Substitutions in a minibinder against acyl-CoA thioesterase

The target was an acyl-CoA thioesterase from Eubacteriales.

Target sequence: MNPYLHKVQYYETDQMGFVHHANYLRWFEEARLDFLEQIGLPYPMMEEKGYLSPVLSASCRYKQAARFGETVEILAVLLEFGNVRFRYGYEVRDSQSGVLHATGETTHCFIGRDGRVLALRHKDPALFAALRAAVEPTSTGSPDAYS

Starting binder sequence: EDLDDFPFEYIEVEYTLDFDENGNPRLTMKFRFEPNEDYDPEEAEEEQAEIIAVMEEQADEFLDLFLNQ

Predicted starting complex, target first:
């Protein structure tokens, strides 16, 4: 998996040139979308099928601030994919220096257009299996331990 | 605040979407401040309050990120 590259724009920064904290969550979203494209499961394809994936929660550890003019690398990985919920992890690094600017996680579920939680394992077994296979290899237990 | 005097190794924020008694969406933010080598309790306390205030002013912007995904 390749990191998502983003060049910090002026409008993302304060008068001191430091990135506003909310933009890190925007970068997580962009990296998440890029991750899905890289594994051949682009999010627009899921939306076309009626599968929506809201963010249920997020966390971010803000370390050294990124600045206007820097290029950052955002690595998104799928940490867990359970029956109801799934979780991404993120790292934001300066592309030139390697400085770690931030880390984070987001938690998600799938819902239909009616707003109800989807059991993707039953609704679309092929998509479920493909997402499950994209989980970052770990020594954690079964997916049921997450949900 | 000036990066040279920053007393924290990192600031961790947990964002949770919730709904108030009237059904309006609300973002809850929980802060954790991890001290670094330059930690001074009195200075850190003031810095924490400033950071929290700034991020709470941005709360609507964070909420939009959750609702528009």
């Amino acid at each position: 998996m390749n990191p998502y590259l983003h060049k910090v724009q002026y409008y993302e920064t304060d008068q001191m040139g430091f990135v506003h904290h909310a933009n890190y969550l925007r970068w997580f979203e962009e990296a998440r979308l890029d991750f899905l494209e890289q594994i051949g499961l682009p999010y627009p394809m899921m939306e076309e099928k009626g599968y929506l994936s809201p963010v249920l929660s997020a966390s971010c550890r803000y370390k050294q601030a990124a600045r206007f003019g820097e290029t950052v690398e955002i690595l998104a990985v799928l940490l867990e994919f359970g029956n109801v919920r799934f979780r991404y992890g993120y790292e934001v690094r300066d592309s030139q220096s390697g400085v770690l600017h931030a880390t984070g996680e987001t938690t998600h579920c799938f819902i239909g257009r009616d707003g109800r939680v989807l059991a993707l394992r039953h609704k679309d077994p092929a998509l479920f299996a493909a997402l499950r296979a994209a989980v970052e290899p770990t020594s954690t237990g079964s997916p049921d331990a997450y949900s | 605040e000036d990066l040279d005097d920053f007393p924290f190794e990192y600031i961790e924020v947990e964002y949770t979407l919730d709904f108030d008694e009237n059904g309006n969406p609300r973002l809850t933010m929980k802060f954790r401040f991890e001290p670094n080598e330059d930690y001074d309790p009195e200075e850190a306390e003031e810095e924490q309050a400033e950071i929290i205030a700034v991020m709470e002013e941005q709360a609507d912007e964070f909420l939009d990120l959750f609702l528009n995904q």

All structures and binding effects described here were computed rather than measured.

Trial 1. Carrying E14I, F62Y, F66I and Q69Y, the binder formed a weaker predicted interaction than the starting design. On the binder's helix, F62 had rested against target H21, A22 and L25, but tyrosine reached only A22. Isoleucine at 66 left target V55, S57 and A58 for L25, and binder E61 lost its salt bridge to target R26. Contacts at 14 and 69 were unchanged, so a looser helix was the likely cause.

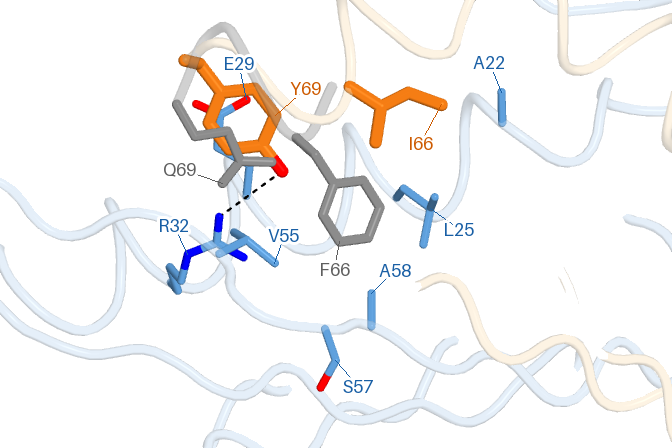
Q69Y and F66I near target L25, E29, V55 and S57, with old side chains gray, new ones orange and target residues blue. These views use one predicted model apiece and draw its polar contacts as dashes; the text counts only contacts that most of the models share.

Trial 2. Y15E, A59E, F62Y and F66M together greatly impaired predicted binding. Y15, on the binder's first strand, had packed against target L25 and A58 and hydrogen-bonded to target Y62. Glutamate kept the backbone bond to A58 and found target H21, but lost the ring's contacts, probably leaving a charge in nonpolar surroundings. On the helix, positions 62 and 65 also lost target L25, 66 lost A58, and 59 remained outside the interface.

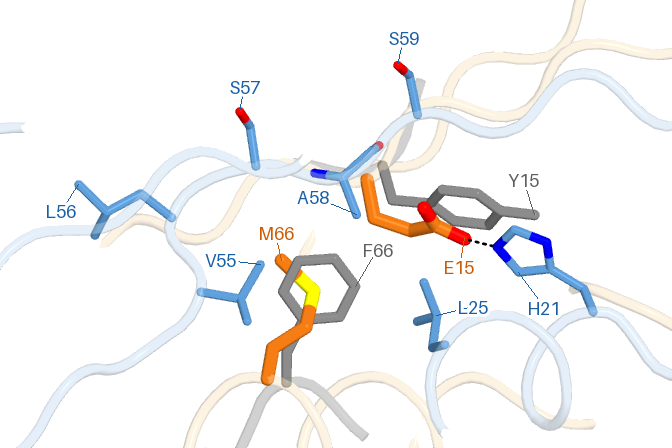
Y15E and F66M near target H21, L25, V55, S57 and A58.

Trial 3. L3H, I11V, M55F and F66M pushed predicted binding upward. Phenylalanine at helix position 55 met target H21 and Y62, as methionine had, and its ring may have suited those aromatic neighbours better. Methionine at 66 held target V55 and S57 but not A58. Valine at 11 kept the backbone hydrogen bond to target Y62, and loop position 3 made no lasting contact. No substitution could be credited alone, and all four were carried forward.

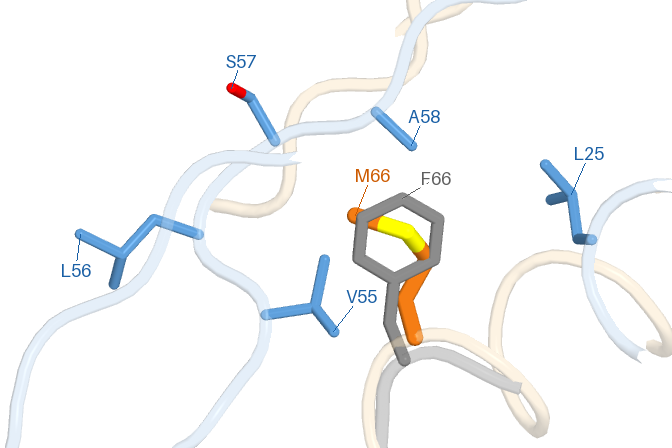
F66M beside target V55, S57 and A58.

Trial 4. For E14D, E61D and F62L, predicted binding was down from the best design so far. Each substitution shortened a side chain. Aspartate at 61 lost the salt bridge to target R26, suggesting that charge was of little use without reach. Leucine at 62 retained target A22 but gave up H21 and L25, and aspartate at strand position 14 only grazed target S59, where glutamate had packed.

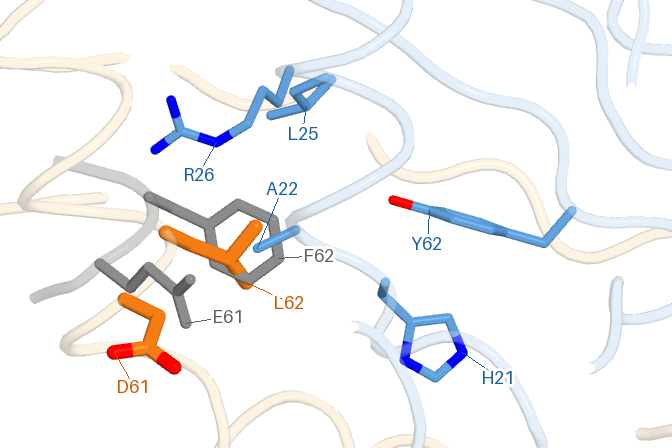
F62L and E61D near target H21, A22, L25 and R26.

Trial 5. Introduced into the binder, E9M, E12Q, M66F and N68W severely compromised predicted affinity. Glutamine at strand position 12 still lay against target R61 but could not form the salt bridge, and position 9 lost a faint contact with target K63. Phenylalanine at 66 regained target A58, and tryptophan at 68 newly reached target L52, P54 and I111. The binder also shifted, and the added packing apparently failed to offset this movement or the missing charge pair.

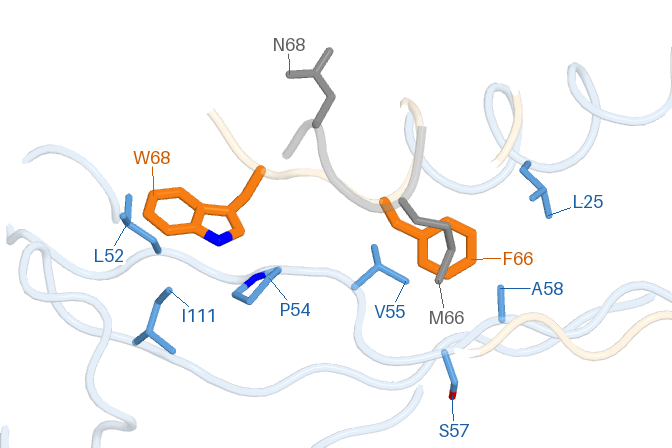
M66F and N68W near target L52, P54, V55, A58 and I111.

Trial 6. With Y10E, E12D, Y15L and F62Y, the modelled interaction was far weaker than that of the best design so far. Glutamate at strand position 10 formed salt bridges to target R61 and K63, where tyrosine had packed, and aspartate at 12 kept its bridge to R61. Leucine at 15 lost packing on target A58 and the hydrogen bond to target Y62, while tyrosine at 62 left target H21. The binder moved and its helix shed further contacts, making blame hard to assign.

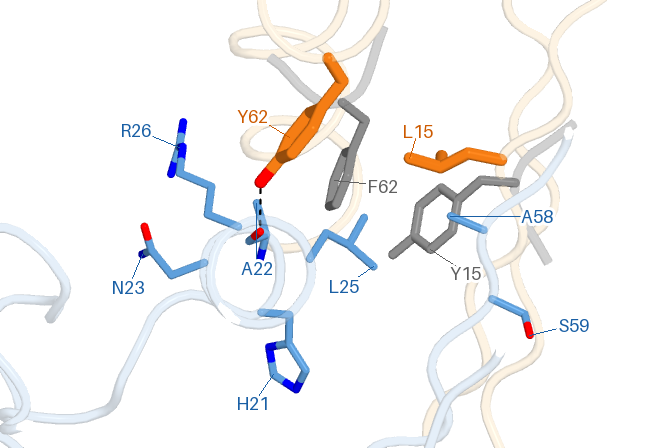
Y15L and F62Y near target H21, A22, L25 and A58.

Trial 7. The combination of Y10D, F55W and Q69M sharply impaired predicted binding. Binder Y10 had lain against target R61 and K63, F55 against H21 and Y62, and the terminal Q69 against P54. The variant could not be placed reliably on the target, so its contacts were unknown. Losing the ring at 10 or crowding the site at 55 were possible causes.

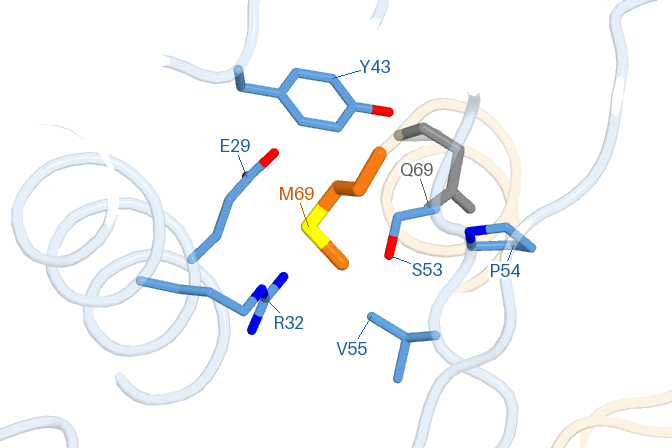
Q69M near target E29, P54 and V55.

Trial 8. Y10R, E12M, V54A and L65F drove predicted binding steeply downward. No dependable arrangement of the complex emerged, leaving only the old contacts as a guide. Arginine at 10 would have brought positive charge toward target R61 and K63 just as methionine at 12 removed a salt bridge. Binder L65 had fitted against target A22, L25 and R26, where phenylalanine may have been too bulky, whereas V54 had only brushed target H21.

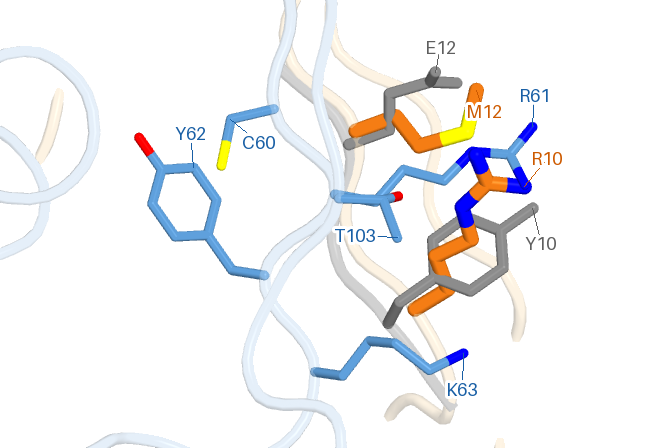
Y10R and E12M near target R61 and K63, with the variant laid onto the earlier design's pose.

Trial 9. The prediction for E14L, R32N and F62Y was essentially flat. This time tyrosine at 62 preserved phenylalanine's contacts with target H21, A22 and L25, suggesting that the hydroxyl could be accommodated. Asparagine at 32, on the binder's second strand, removed a positive charge near target R61, while leucine at 14 loosened contact with target S59. These effects were either small or cancelled out, and the substitutions were not kept.

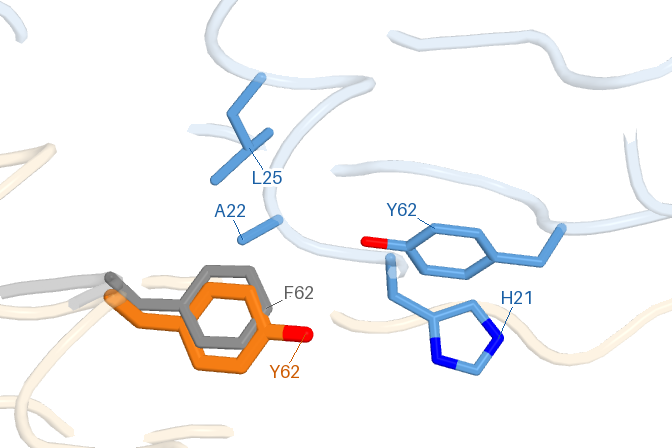
F62Y among target H21, A22, L25 and Y62.

Trial 10. Placed in the binder, L17Q, E61L and Q69N gave a lower predicted affinity. Leucine at 61 stayed against target A22 but lost both packing and the salt bridge with target R26, which again pointed to the value of glutamate there. Strand position 17 remained marginal, position 69 moved from target P54 to E29, and binder M66 slipped off target V55.

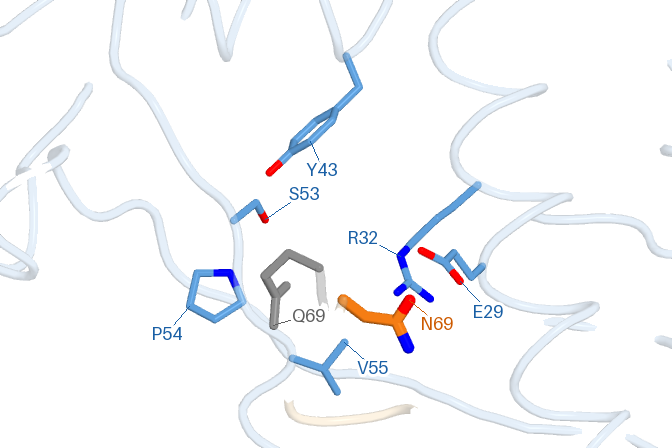
Q69N near target E29, P54 and V55.

Trial 11. Bearing R32D, E61Y and L65D, the binder was predicted to interact far more weakly than the best design so far. Aspartate at 65 gave up leucine's packing on target A22, L25 and R26 and put a negative charge near target E29, probably a double penalty. Tyrosine at 61 replaced the salt bridge to target R26 with a hydrogen bond. Aspartate at 32 removed the like charge near target R61 without pairing with it.

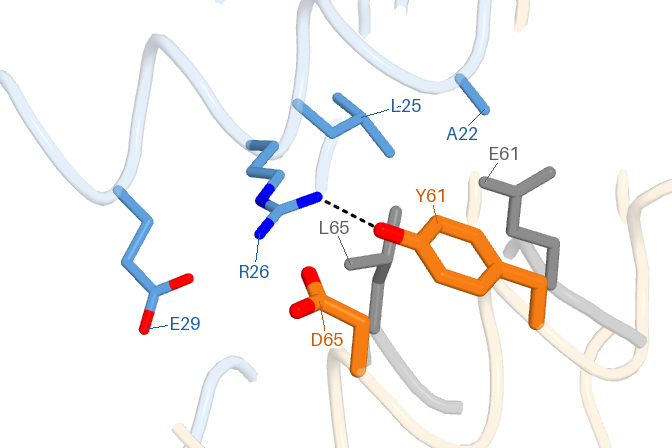
L65D and E61Y near target A22, L25, R26 and E29.

Trial 12. E9L, Y10E and E12D jointly impaired predicted binding. Glutamate at 10 exchanged tyrosine's packing on target R61 and K63 for salt bridges, aspartate at 12 kept its bridge to R61, and leucine at 9 had no lasting contact. The binder's N-terminal loop even gained contacts with target F18 and H21. Exposed salt bridges compete with water, so they may have been worth less than a ring lying along those long basic side chains.

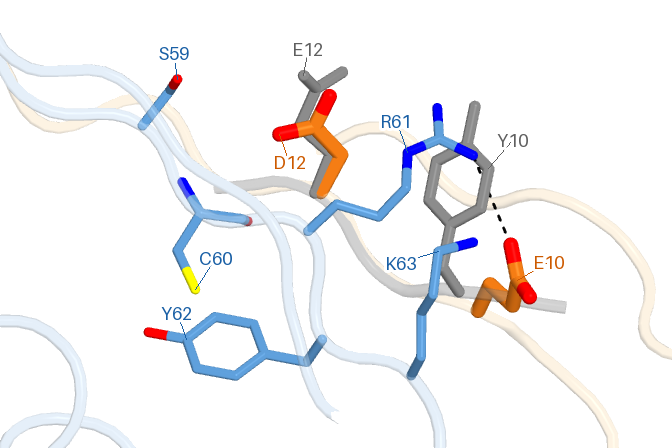
Y10E and E12D beside target R61 and K63.

Trial 13. Y10E, E14L, R32G and Y39F moved predicted binding downward. Here glutamate at 10 both packed against and paired with target R61 and K63, and leucine at 14 held target S59. Glycine at 32 removed the like charge near R61, and loop position 39 stayed clear of the target. The contacts did not explain the loss, although glycine tends to destabilize strands.

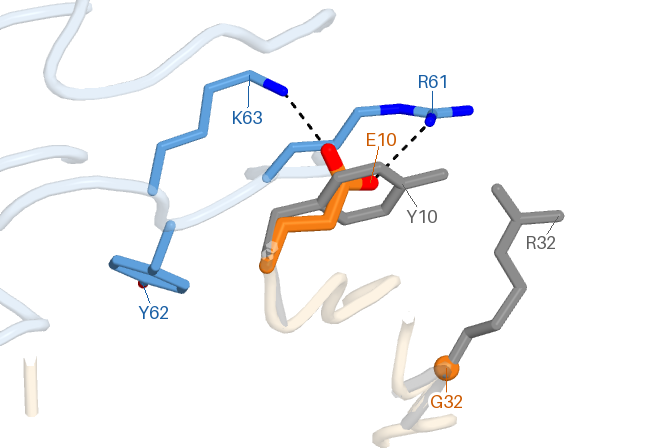
Y10E and R32G near target R61, Y62 and K63.

Trial 14. For E9R, Y10D, R32Q and V54H, computed binding was down. Aspartate at 10 packed and formed salt bridges with target R61 and K63, and glutamine at 32 removed the nearby positive charge. Positions 9 and 54 still only skimmed target K63 and H21, respectively. The contacts again offered no clear cause, but the recurring losses suggested that an acid could not stand in for binder Y10.

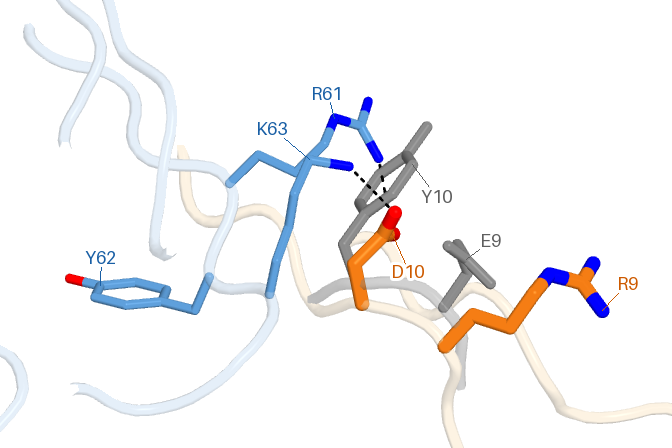
Y10D and E9R near target R61, Y62 and K63.

Trial 15. Introducing V11Q, E12W and F55Q gave a much poorer predicted affinity, and no trustworthy placement on the target. Binder V11 had bonded to target Y62 through its backbone, which glutamine could in principle also do. More plausible causes were the loss of the acid at 12, which had paired with target R61, and of the ring at 55, which had covered target H21 and Y62.

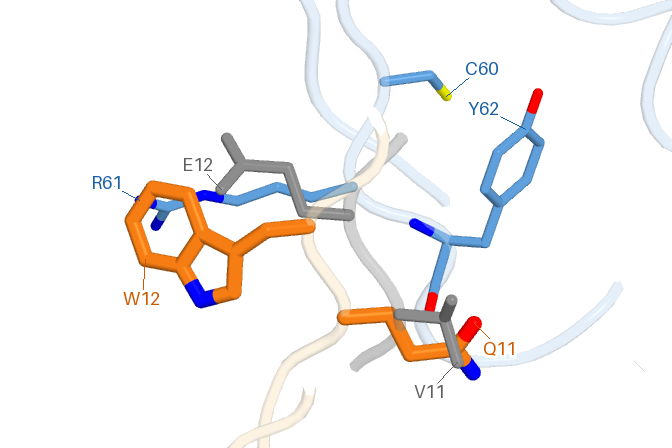
V11Q and E12W near target C60, R61 and Y62, with the variant laid onto the earlier design's pose.

Trial 16. Carrying F6E, V11I, Y15L and R26V, the binder roughly matched the best design so far in predicted binding. Leucine at 15 lost target L25 and the hydrogen bond to target Y62 but kept its packing and backbone bond with A58, so tyrosine appeared dispensable. New hydrogen bonds from binder L17 to target L56 and binder Q58 to target A22 may have compensated. Position 11 kept its backbone bond, and 6 and 26 stayed outside the interface. Nothing was carried forward.

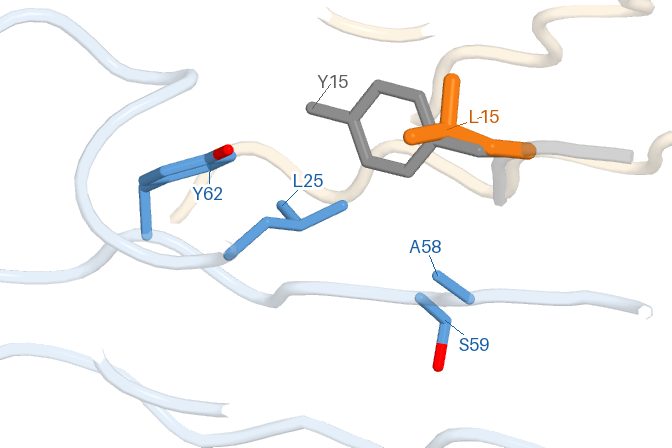
Y15L near target L25, A58 and Y62.

Trial 17. E1G, T16I and F62Y together improved predicted binding. Tyrosine at 62 held target A22 and L25 but left H21. Binder Q69 gained a hydrogen bond to the backbone of target L25, while binder E61 lost packing but kept its salt bridge. Position 1 made no lasting contact, and 16 still only grazed target L56 and S57. These contacts did not clearly explain the gain, though isoleucine may have steadied the strand. All three substitutions were carried forward.

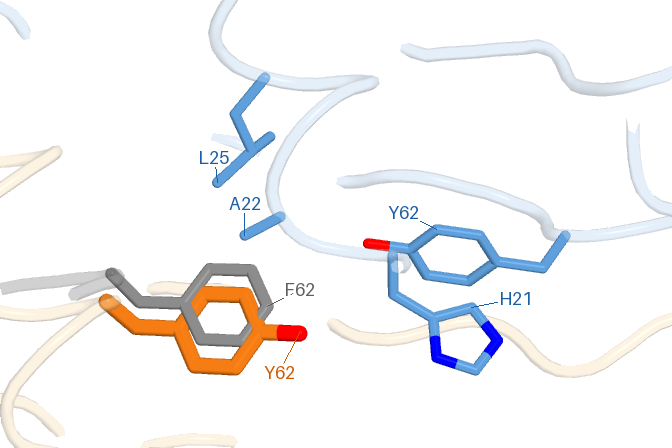
F62Y near target H21, A22, L25 and Y62.

Trial 18. D5F, F6E and Q58S left predicted binding about where it was. In the N-terminal loop, phenylalanine at 5 reached target H21 and Y62, which aspartate had not, and binder D4 gained hydrogen bonds to target H21 and K63. Positions 6 and 58 remained unengaged. The cost of ordering a loose loop may have absorbed the benefit, and the best design so far was retained.

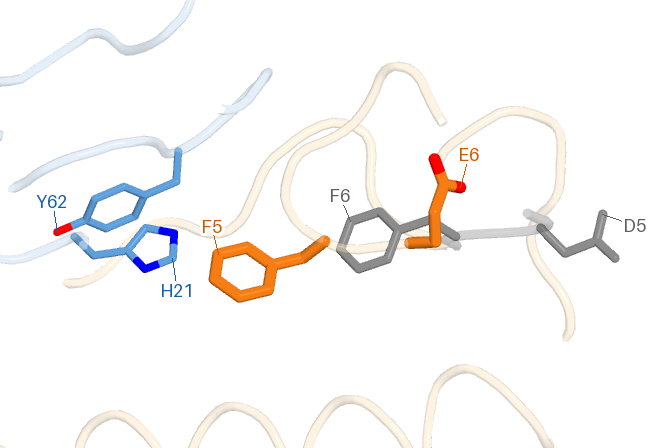
D5F and F6E near target H21 and Y62, with the old binder laid onto the new pose.

Trial 19. With I16F, F55I, Y62W and M66L, predicted binding was sharply down. Isoleucine at 55 kept target H21 but lost target Y62. Leucine at 66 touched only target V55, whereas methionine in the best design so far also reached S57 and A58, and binder Q69 lost its hydrogen bond. Phenylalanine at 16 packed against target S57 and tryptophan at 62 regained target H21, but these additions apparently could not repay the losses along the helix.

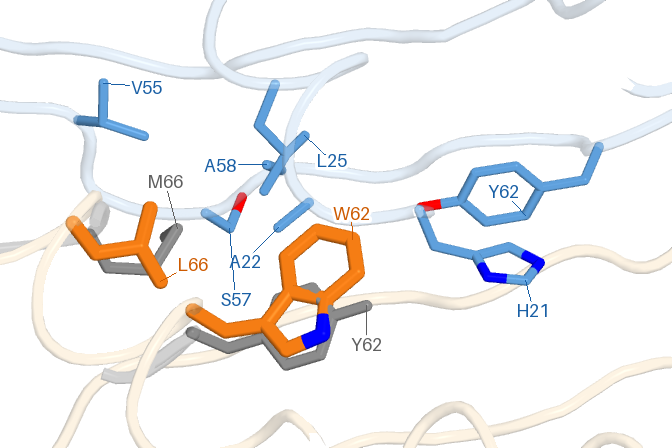
Y62W and M66L near target H21, A22, L25, V55, S57 and A58.

The best design overall came from trial 17 and carried E1G, L3H, I11V, T16I, M55F, F62Y and F66M. Its interface was modelled with confidence, and it was predicted to bind far better than the starting design.

Final binder sequence: GDHDDFPFEYVEVEYILDFDENGNPRLTMKFRFEPNEDYDPEEAEEEQAEIIAVFEEQADEYLDLMLNQ

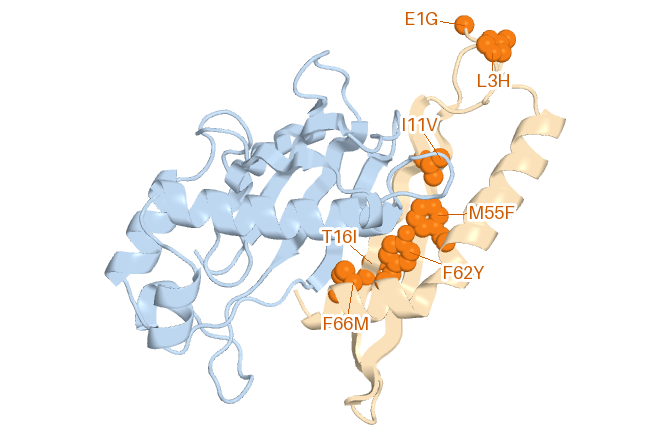
The final complex, with the target pale blue, the binder pale orange and side chains that differ from the start as orange spheres.

The predictions favored a binder that paired a strand with the target's strand and packed a helix alongside. Binder positions 11, 13, 15 and 17 made backbone hydrogen bonds to target Y62, C60, A58 and L56, respectively. The preferred strand side chains were tyrosine at 10 against target R61 and K63, glutamate at 12 paired with R61, and tyrosine at 15, where leucine was tolerated in one setting.

On the helix, they favored phenylalanine at 55 against target H21 and Y62, glutamate at 61 reaching target R26, tyrosine or phenylalanine at 62 and leucine at 65 over target A22 and L25, and methionine at 66 along target V55 and S57. Because substitutions came in groups, each preference remained an inference. The changes to avoid were charges at 10, 15 or 65, replacement of either glutamate at 12 or 61, and extra peripheral contacts gained at the expense of this central set.